Designing a minibinder against a Bacillus DUF5082 domain-containing protein

The target is a DUF5082 domain-containing protein from Bacillus.

Target sequence: MIDDGIALERKIKRKIYQEDIHSLQLYVKDVNAAIDELRQESSSILKAHQTYINGWRGQAREMYDALLDDLDRAESRVYDKLRTIKEQADEEIERLQLKAEELI

Starting binder sequence: DDLIDELKKIIKKIKIFIKAFEAALDGDDDPDDEEVEPLLDKLDFDLDANVDLEPIFDLLKKILKRMKKVLDIFKDVMKKLKKLKGFKDDDDDD

All structures here are computed, and each statement about binding is a prediction drawn from their interfaces, not a measurement.

Trial 1. Ile10Glu, Lys13Glu and Ile73Met together are expected to reduce affinity. In the starting binder, Ile10 rests against the target's Asp70 and Lys13 forms a salt bridge with it. The swaps put two negative charges beside that aspartate, probably turning attraction into repulsion. On binder helix 3, Met73 keeps the isoleucine's contact with target Ala34 but loses Glu37. The starting design remains the parent, the best so far, on which the next swaps are made.

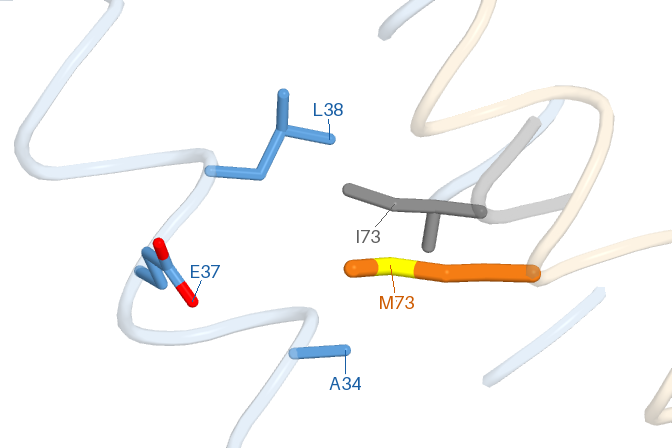
Ile73Met beside target Ala34, Glu37 and Leu38, with the old side chain in gray, the new one in orange and target residues in blue. Only one of the repeated predictions is pictured each time, with dashes for its possible hydrogen bonds; only those that persist from model to model count as bonds in the text.

Trial 2. With Leu43Tyr, predicted affinity is about the same. This helix 2 leucine lies against the target's Ala60 and Met63, whereas the larger tyrosine meets Gln59 and Met63. The site seems to accept a ring without rewarding it, and the swap is not kept.

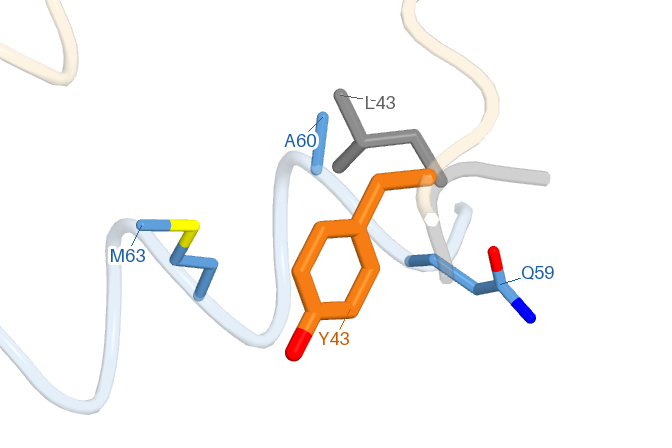
Leu43Tyr with target Gln59, Ala60 and Met63.

Trial 3. Lys42Glu leaves predicted binding essentially unchanged. The lysine, on helix 2, only grazes target Gln59, and the glutamate is just as loosely placed near Gln59 and Met63. Neither has a charged partner, which may be why reversing the charge matters so little. The parent stays.

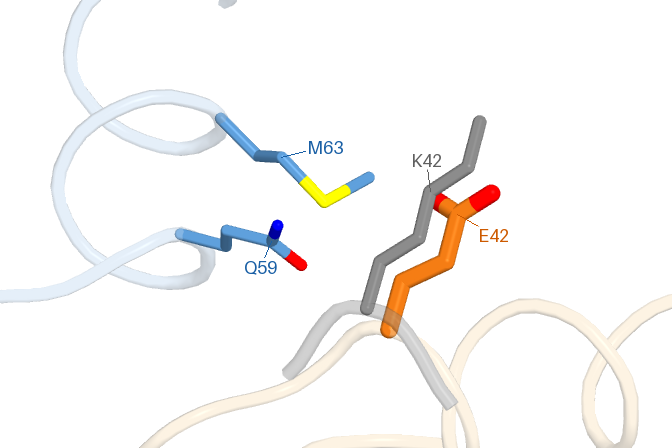
Lys42Glu near target Gln59 and Met63.

Trial 4. Phe17Asp, Phe45Leu and Ile63Val give a binder predicted to bind much more weakly. On helix 1, Phe17 covers the target's Met63, Tyr64 and Leu67, a nonpolar patch poorly suited to a carboxylate, and Asp17 finds no lasting contact. Leu45 loses the phenylalanine's contact with target Ala60. The binder shifts, and position 63 moves from target Tyr64 and Leu68 to Glu41, Ile45 and Leu71. Losing the Phe17 ring is a plausible cause, though it is not tested alone. All three swaps are dropped.

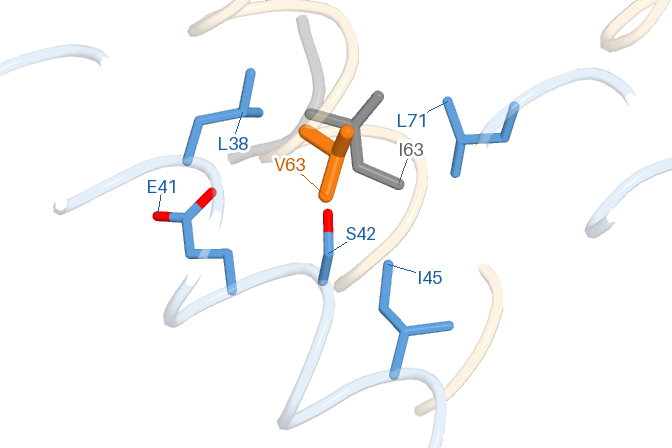
Ile63Val with target Leu38, Glu41, Ser42, Ile45 and Leu71, the old binder overlaid on the new pose.

Trial 5. When Leu7Asn, Ile10Gln and Leu59Met are combined, predicted affinity falls sharply. In the parent, Leu7 touches target Val78, Ile10 touches Asp70 and Leu59 touches His49. The variant cannot be placed reliably on the target, so its contacts offer no explanation. Two polar amides on the nonpolar face of helix 1 could disturb either the interface or the binder's own fold. The set is discarded.

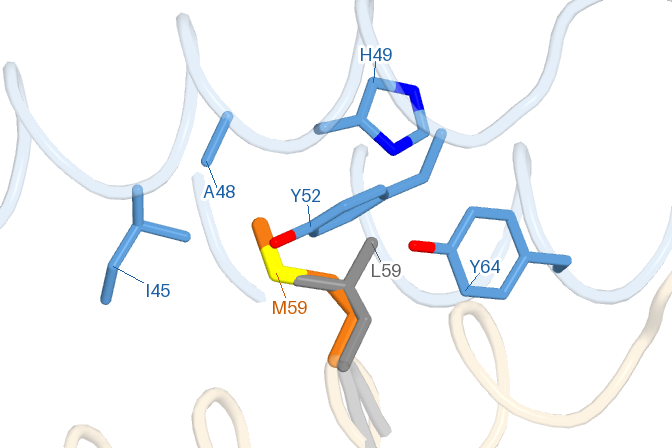
Leu59Met with target Ile45, Ala48, His49, Tyr52 and Tyr64.

Trial 6. Lys13Tyr, Ile14Val and Leu39Arg are expected to reduce affinity greatly. Tyr13 gives up the salt bridge to target Asp70, and Arg39 gives up the leucine's nonpolar contact with Met63. Neither finds a steady new partner. Val14 sits closer against target Leu67 than the isoleucine does, but binder Phe17 loses that residue and Ile10 leaves Asp70. Helices 1 and 2 both appear to loosen, and the parent is retained.

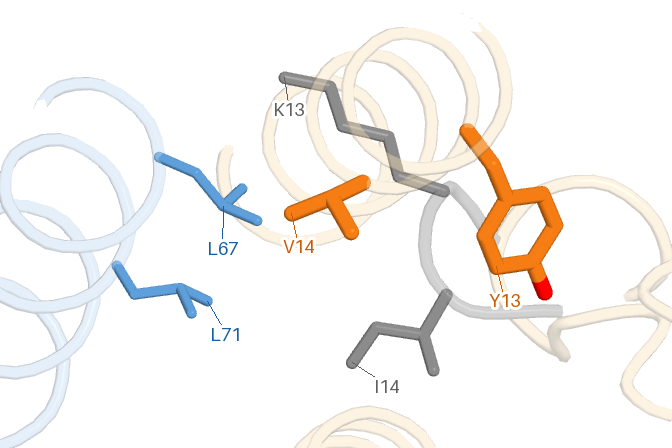
Ile14Val and Lys13Tyr with target Leu67 and Leu71, the old binder superposed on the new pose.

Trial 7. Asp46Gln, Ala49Tyr and Arg66Lys make little difference to predicted affinity. On helix 3, Arg66 forms salt bridges with the target's Glu41 and Glu75, while Lys66 pairs with Glu37. This acidic stretch seems able to accommodate either cation. Gln46 only brushes target Arg57, against which the aspartate rests, and loop position 49 stays clear of the target. Nothing is carried forward.

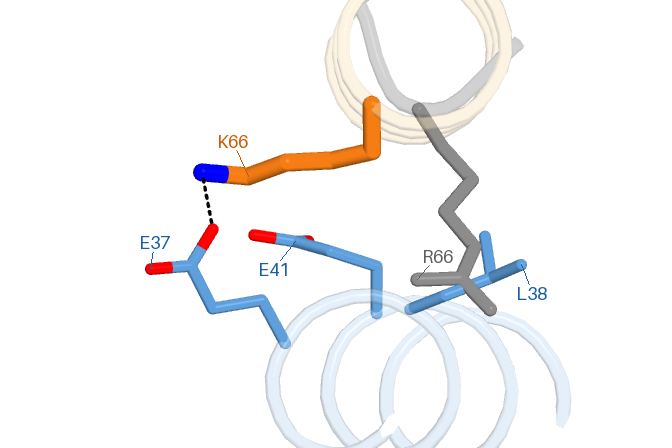
Arg66Lys with target Glu37, Leu38 and Glu41, the old binder overlaid on the new pose.

Trial 8. Leu81Gly is expected to enhance affinity greatly. The local contacts do not explain this: the helix 3 leucine lies against target Tyr27 and Ile85, while glycine hardly reaches Tyr27 and usually makes a helix less stable. Farther away, binder Lys42 settles onto target Gln59, Ala60 and Met63, as Leu43 leaves Met63 and Phe45 leaves Ala60. One reading is that removing the side chain lets the whole binder seat differently. This design becomes the parent.

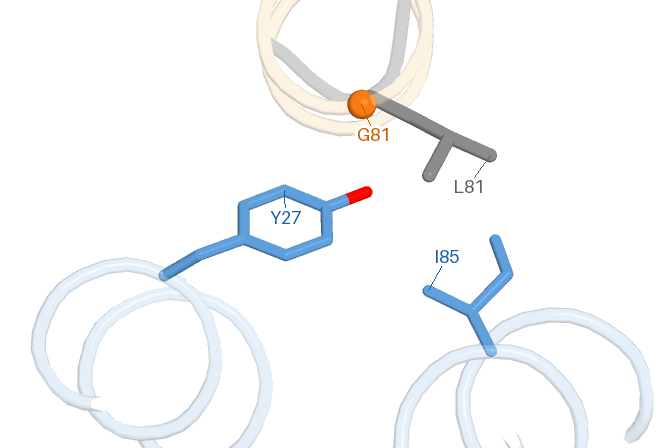
Leu81Gly beside target Tyr27 and Ile85.

Trial 9. With Arg66Lys, Val70Lys and Ile73Gln, all on helix 3, the binder is predicted to bind more weakly. Lys66 keeps the salt bridge to target Glu41 but loses the one to Glu75, along with the arginine's hydrogen bond to the Leu38 backbone. Lys70 takes over Glu75 but lacks the valine's contact with Val78, and Gln73 loses target Ala34. Since Lys66 is tolerated in trial 7, on the earlier parent, the reduced nonpolar packing at 70 and 73 may matter more. The swaps are not adopted.

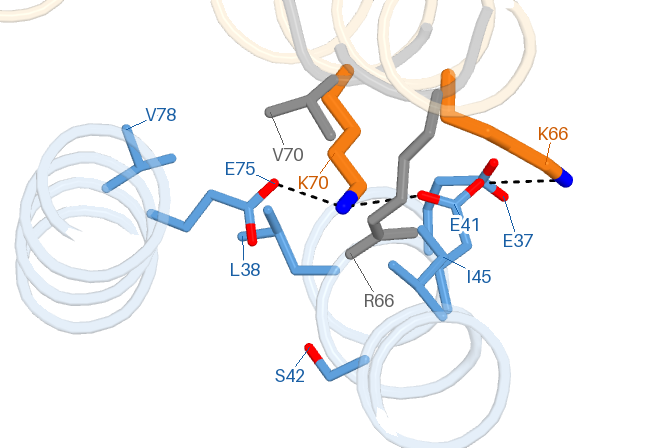
Arg66Lys and Val70Lys among target Glu37, Leu38, Glu41, Ser42, Ile45, Glu75 and Val78.

Trial 10. Predicted affinity falls with Asp46Val, Arg66Leu and Phe74Leu. In the current parent, Asp46 on helix 2 hydrogen-bonds to target Trp56 and to the backbone of Gln59, Ala60 and Arg61, where a loop enters a helix. A carboxylate suits the exposed backbone amides at such a spot, and valine cannot bond to them. Leu66 touches target Ile45 but has no charge to offer Glu41 and Glu75. Leu74 only skims target Val78 and Lys81, which the phenylalanine covers. The parent stands.

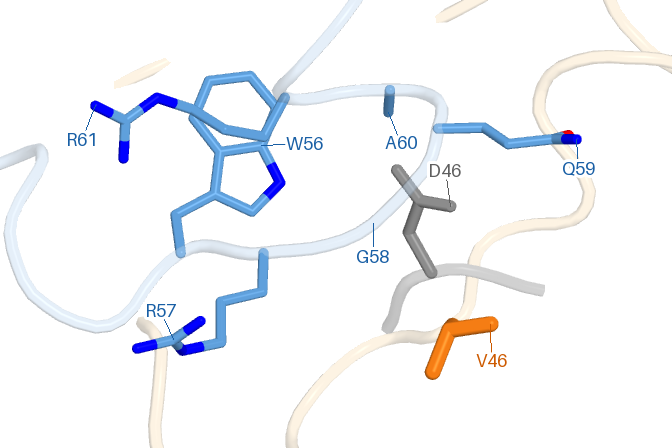
Asp46Val with target Trp56, Arg57, Gly58, Gln59, Ala60 and Arg61.

Trial 11. Phe74Leu by itself has no clear effect on predicted binding. The leucine keeps target Val78 and lets go of Lys81, while binder Val77 gains Ile85. A smaller nonpolar side chain seems sufficient here, which points to the swaps at 46 and 66 as the likelier source of the loss in trial 10. The parent keeps Phe74.

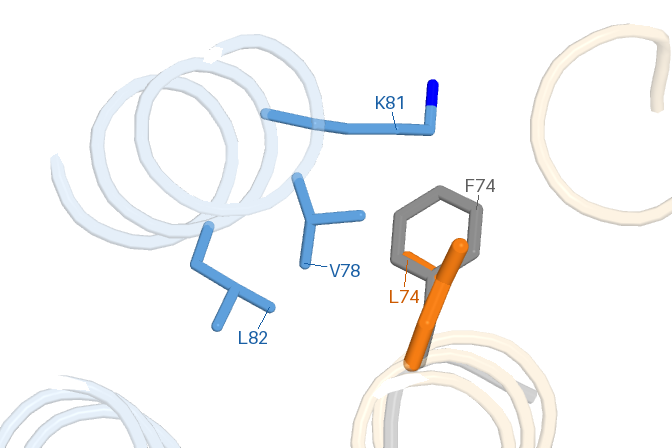
Phe74Leu with target Val78, Lys81 and Leu82.

Trial 12. Lys13Asp, Lys42Arg and Val70Arg are expected to reduce affinity. Asp13 forfeits the salt bridge to target Asp70 and most of the contact with Leu67. Arg42 only grazes the target's Gln59 and Met63, on which the lysine now rests. Arg70 gains a salt bridge to target Glu75 and hydrogen bonds to the backbone of Glu37 and Leu38, but loses Val78. Binder Asp46 also trades Trp56 for Arg57. The new polar bonds apparently fail to offset the losses, and the set is dropped.

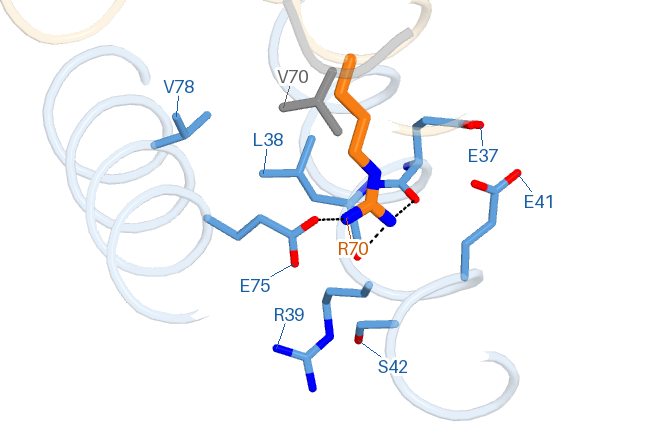
Val70Arg among target Glu37, Leu38, Arg39, Glu41, Ser42, Glu75 and Val78.

Trial 13. With Asp44Gln, Ile63Trp and Phe74Tyr, predicted affinity rises. In the parent, Ile63 on helix 3 reaches only target Ile45. Tryptophan extends across Ile45, Leu46, Leu68 and Leu71 and hydrogen-bonds to Tyr64, so its broad ring and polar NH both find a use. Position 44 has no steady target contact before or after, and Tyr74 keeps the phenylalanine's partners, Val78 and Lys81. The contacts point toward Trp63, but no trial separates the three swaps. All pass into the new parent.

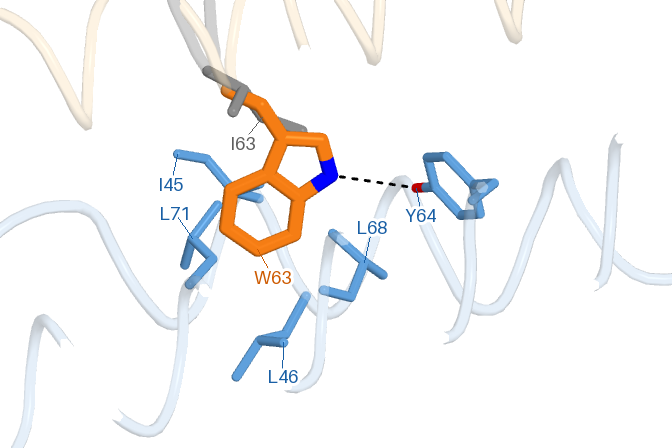
Ile63Trp with target Ile45, Leu46, Tyr64, Leu68 and Leu71.

Trial 14. Ile14Phe is predicted to bind about as tightly as the parent. On helix 1, the ring keeps the isoleucine's contact with target Leu67 and adds Leu71. Binder Ile10 and Trp63 already cover Leu71, so there may be little more to bury. The swap is left out.

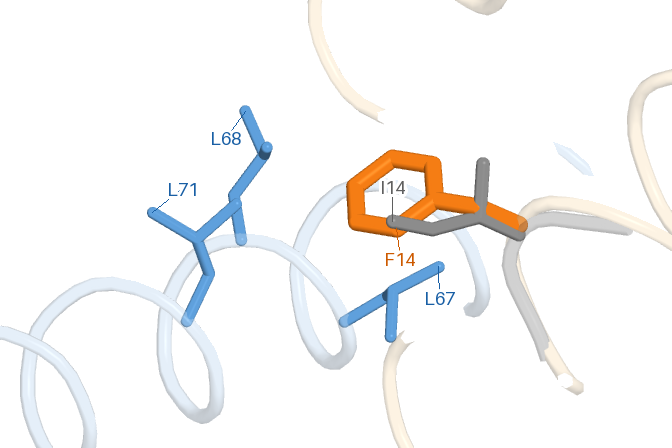
Ile14Phe with target Leu67, Leu68 and Leu71.

Trial 15. Combining Ile14Phe with Gly86Ala and Asp92Ile leaves predicted affinity level. Phe14 again spans target Leu67 and Leu71. Near the end of helix 3, Ala86 meets target Asp20 and Leu24, which glycine does not steadily touch. In the binder's tail, Ile92 brushes target Tyr17, whereas the aspartate has no regular partner. These small additions seem to count for little, and none is kept.

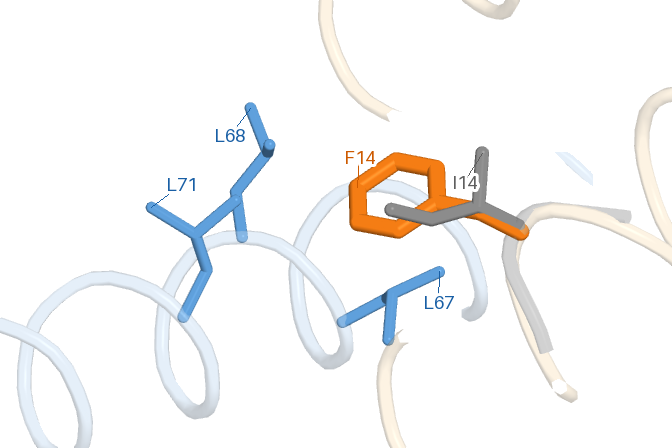
Ile14Phe, from the three-swap variant, beside target Leu67, Leu68 and Leu71.

Trial 16. Asp92Ile alone brings no appreciable change in predicted binding. This time the isoleucine grazes the target's Glu92 and Arg95, far along the chain from Tyr17. The change of partners suggests a mobile tail with no defined pocket to fill. The parent is unchanged.

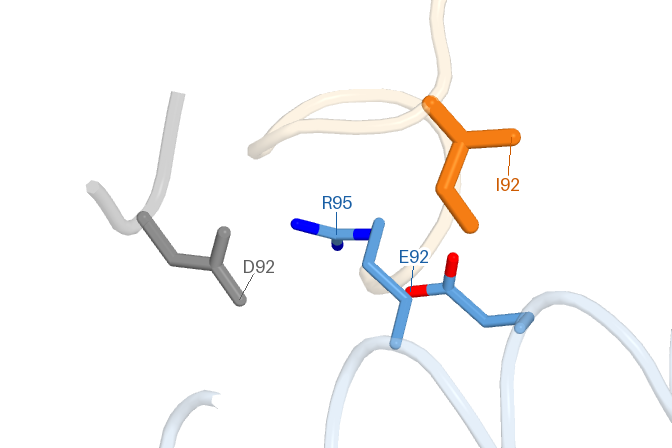
Asp92Ile near target Glu92 and Arg95, the old binder superposed on the new pose.

Trial 17. With Leu7His, Val51Leu and Lys88Glu, predicted affinity holds steady. His7 rests on target Ala74, which the leucine only skims, and Leu51 preserves the valine's nonpolar contact with Trp56. Glu88 loses the lysine's salt bridge to target Glu92, suggesting that this pairing in the binder's tail contributes little. The swaps are not retained.

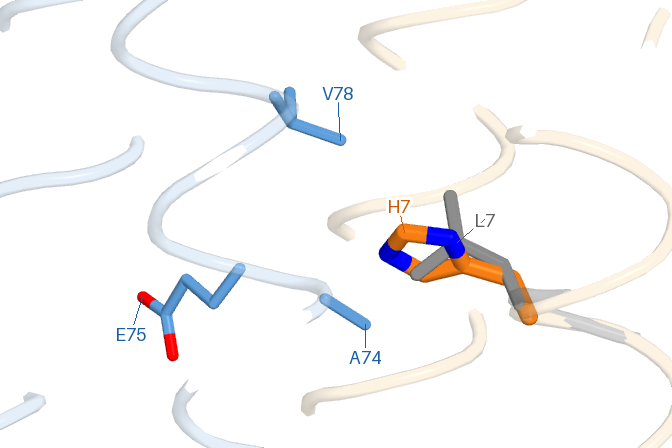
Leu7His with target Ala74, Glu75 and Val78.

Trial 18. Leu3Met, Phe87Arg and Asp93Gln are expected to leave affinity much as it is. At the start of helix 1, Met3 covers the same target residues as leucine: Ala74, Arg77 and Val78. Arg87 exchanges the phenylalanine's contact with target Asp20 for a hydrogen bond to Ser23. Salt bridges from binder residue 93 to target Lys99 and from binder Asp2 to Arg77 both disappear, so the binder's ends seem forgiving. The parent stays.

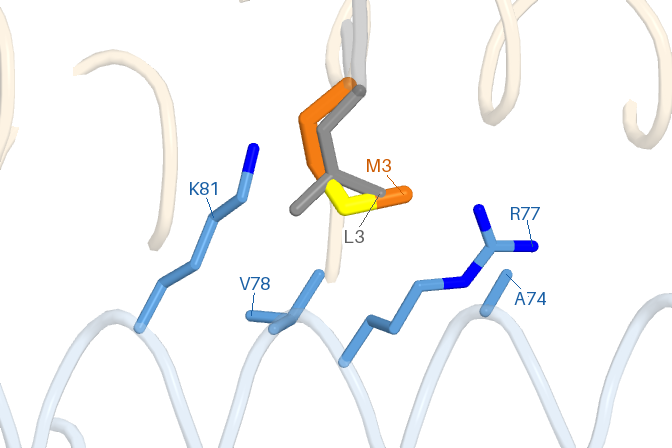
Leu3Met with target Ala74, Arg77, Val78 and Lys81.

Trial 19. Gly86Ala on its own neither raises nor lowers predicted affinity appreciably. The added methyl group again touches target Asp20 and Leu24, and binder Phe87 gains Leu24, Tyr27 and Gln88. As in trial 15, extra contact at this end of helix 3 brings no evident benefit, and the swap is not kept.

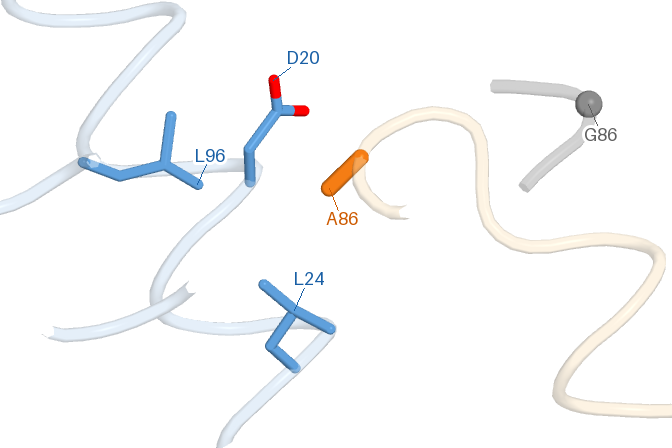
Gly86Ala with target Asp20, Leu24 and Leu96, the old binder overlaid on the new pose.

The best design overall comes from trial 13 and carries Asp44Gln, Ile63Trp, Phe74Tyr and Leu81Gly. It is predicted to bind much more tightly than the starting binder, with a confidently modelled interface.

Final binder sequence: DDLIDELKKIIKKIKIFIKAFEAALDGDDDPDDEEVEPLLDKLQFDLDANVDLEPIFDLLKKWLKRMKKVLDIYKDVMKKGKKLKGFKDDDDDD

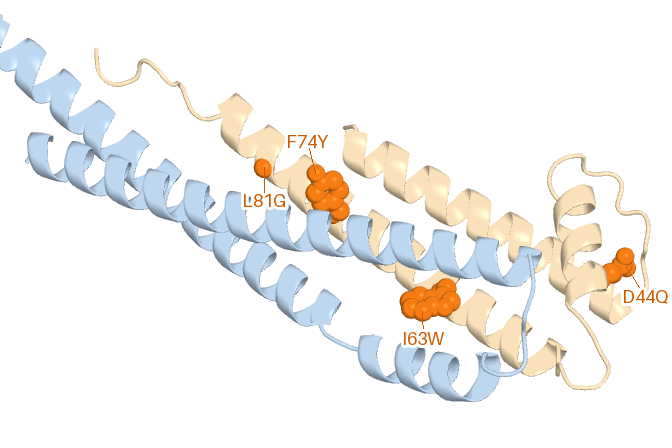
The final complex, with the target in pale blue, the binder in pale orange and the side chains that differ from the start as orange spheres.

The predictions favor a binder that covers the target's nonpolar helical face and places polar groups at specific partners around it. Trp63 spreads over target Ile45, Leu46, Leu68 and Leu71, and Phe17 over Met63, Tyr64 and Leu67. Smaller nonpolar side chains suit binder positions 10, 39, 70 and 73, while position 74 accepts leucine or an aromatic ring. At binder position 81, opposite target Tyr27, glycine is strongly favored over leucine, the clearest benefit traced to a single swap.

Among polar residues, the predictions favor Lys13 opposite target Asp70, Asp46 at the turn from Trp56 to Arg61, and a positive charge at position 66 facing the target's glutamates. They disfavor acids near target Asp70, polar replacements for binder Ile10 or Phe17, long charged side chains at 39 and 70, and nonpolar ones at 46 and 66. These cautions come from combined swaps, so each is an inference. Extra bulk at binder positions 14 and 43, and the swaps tried from position 86 onward, offer little predicted gain.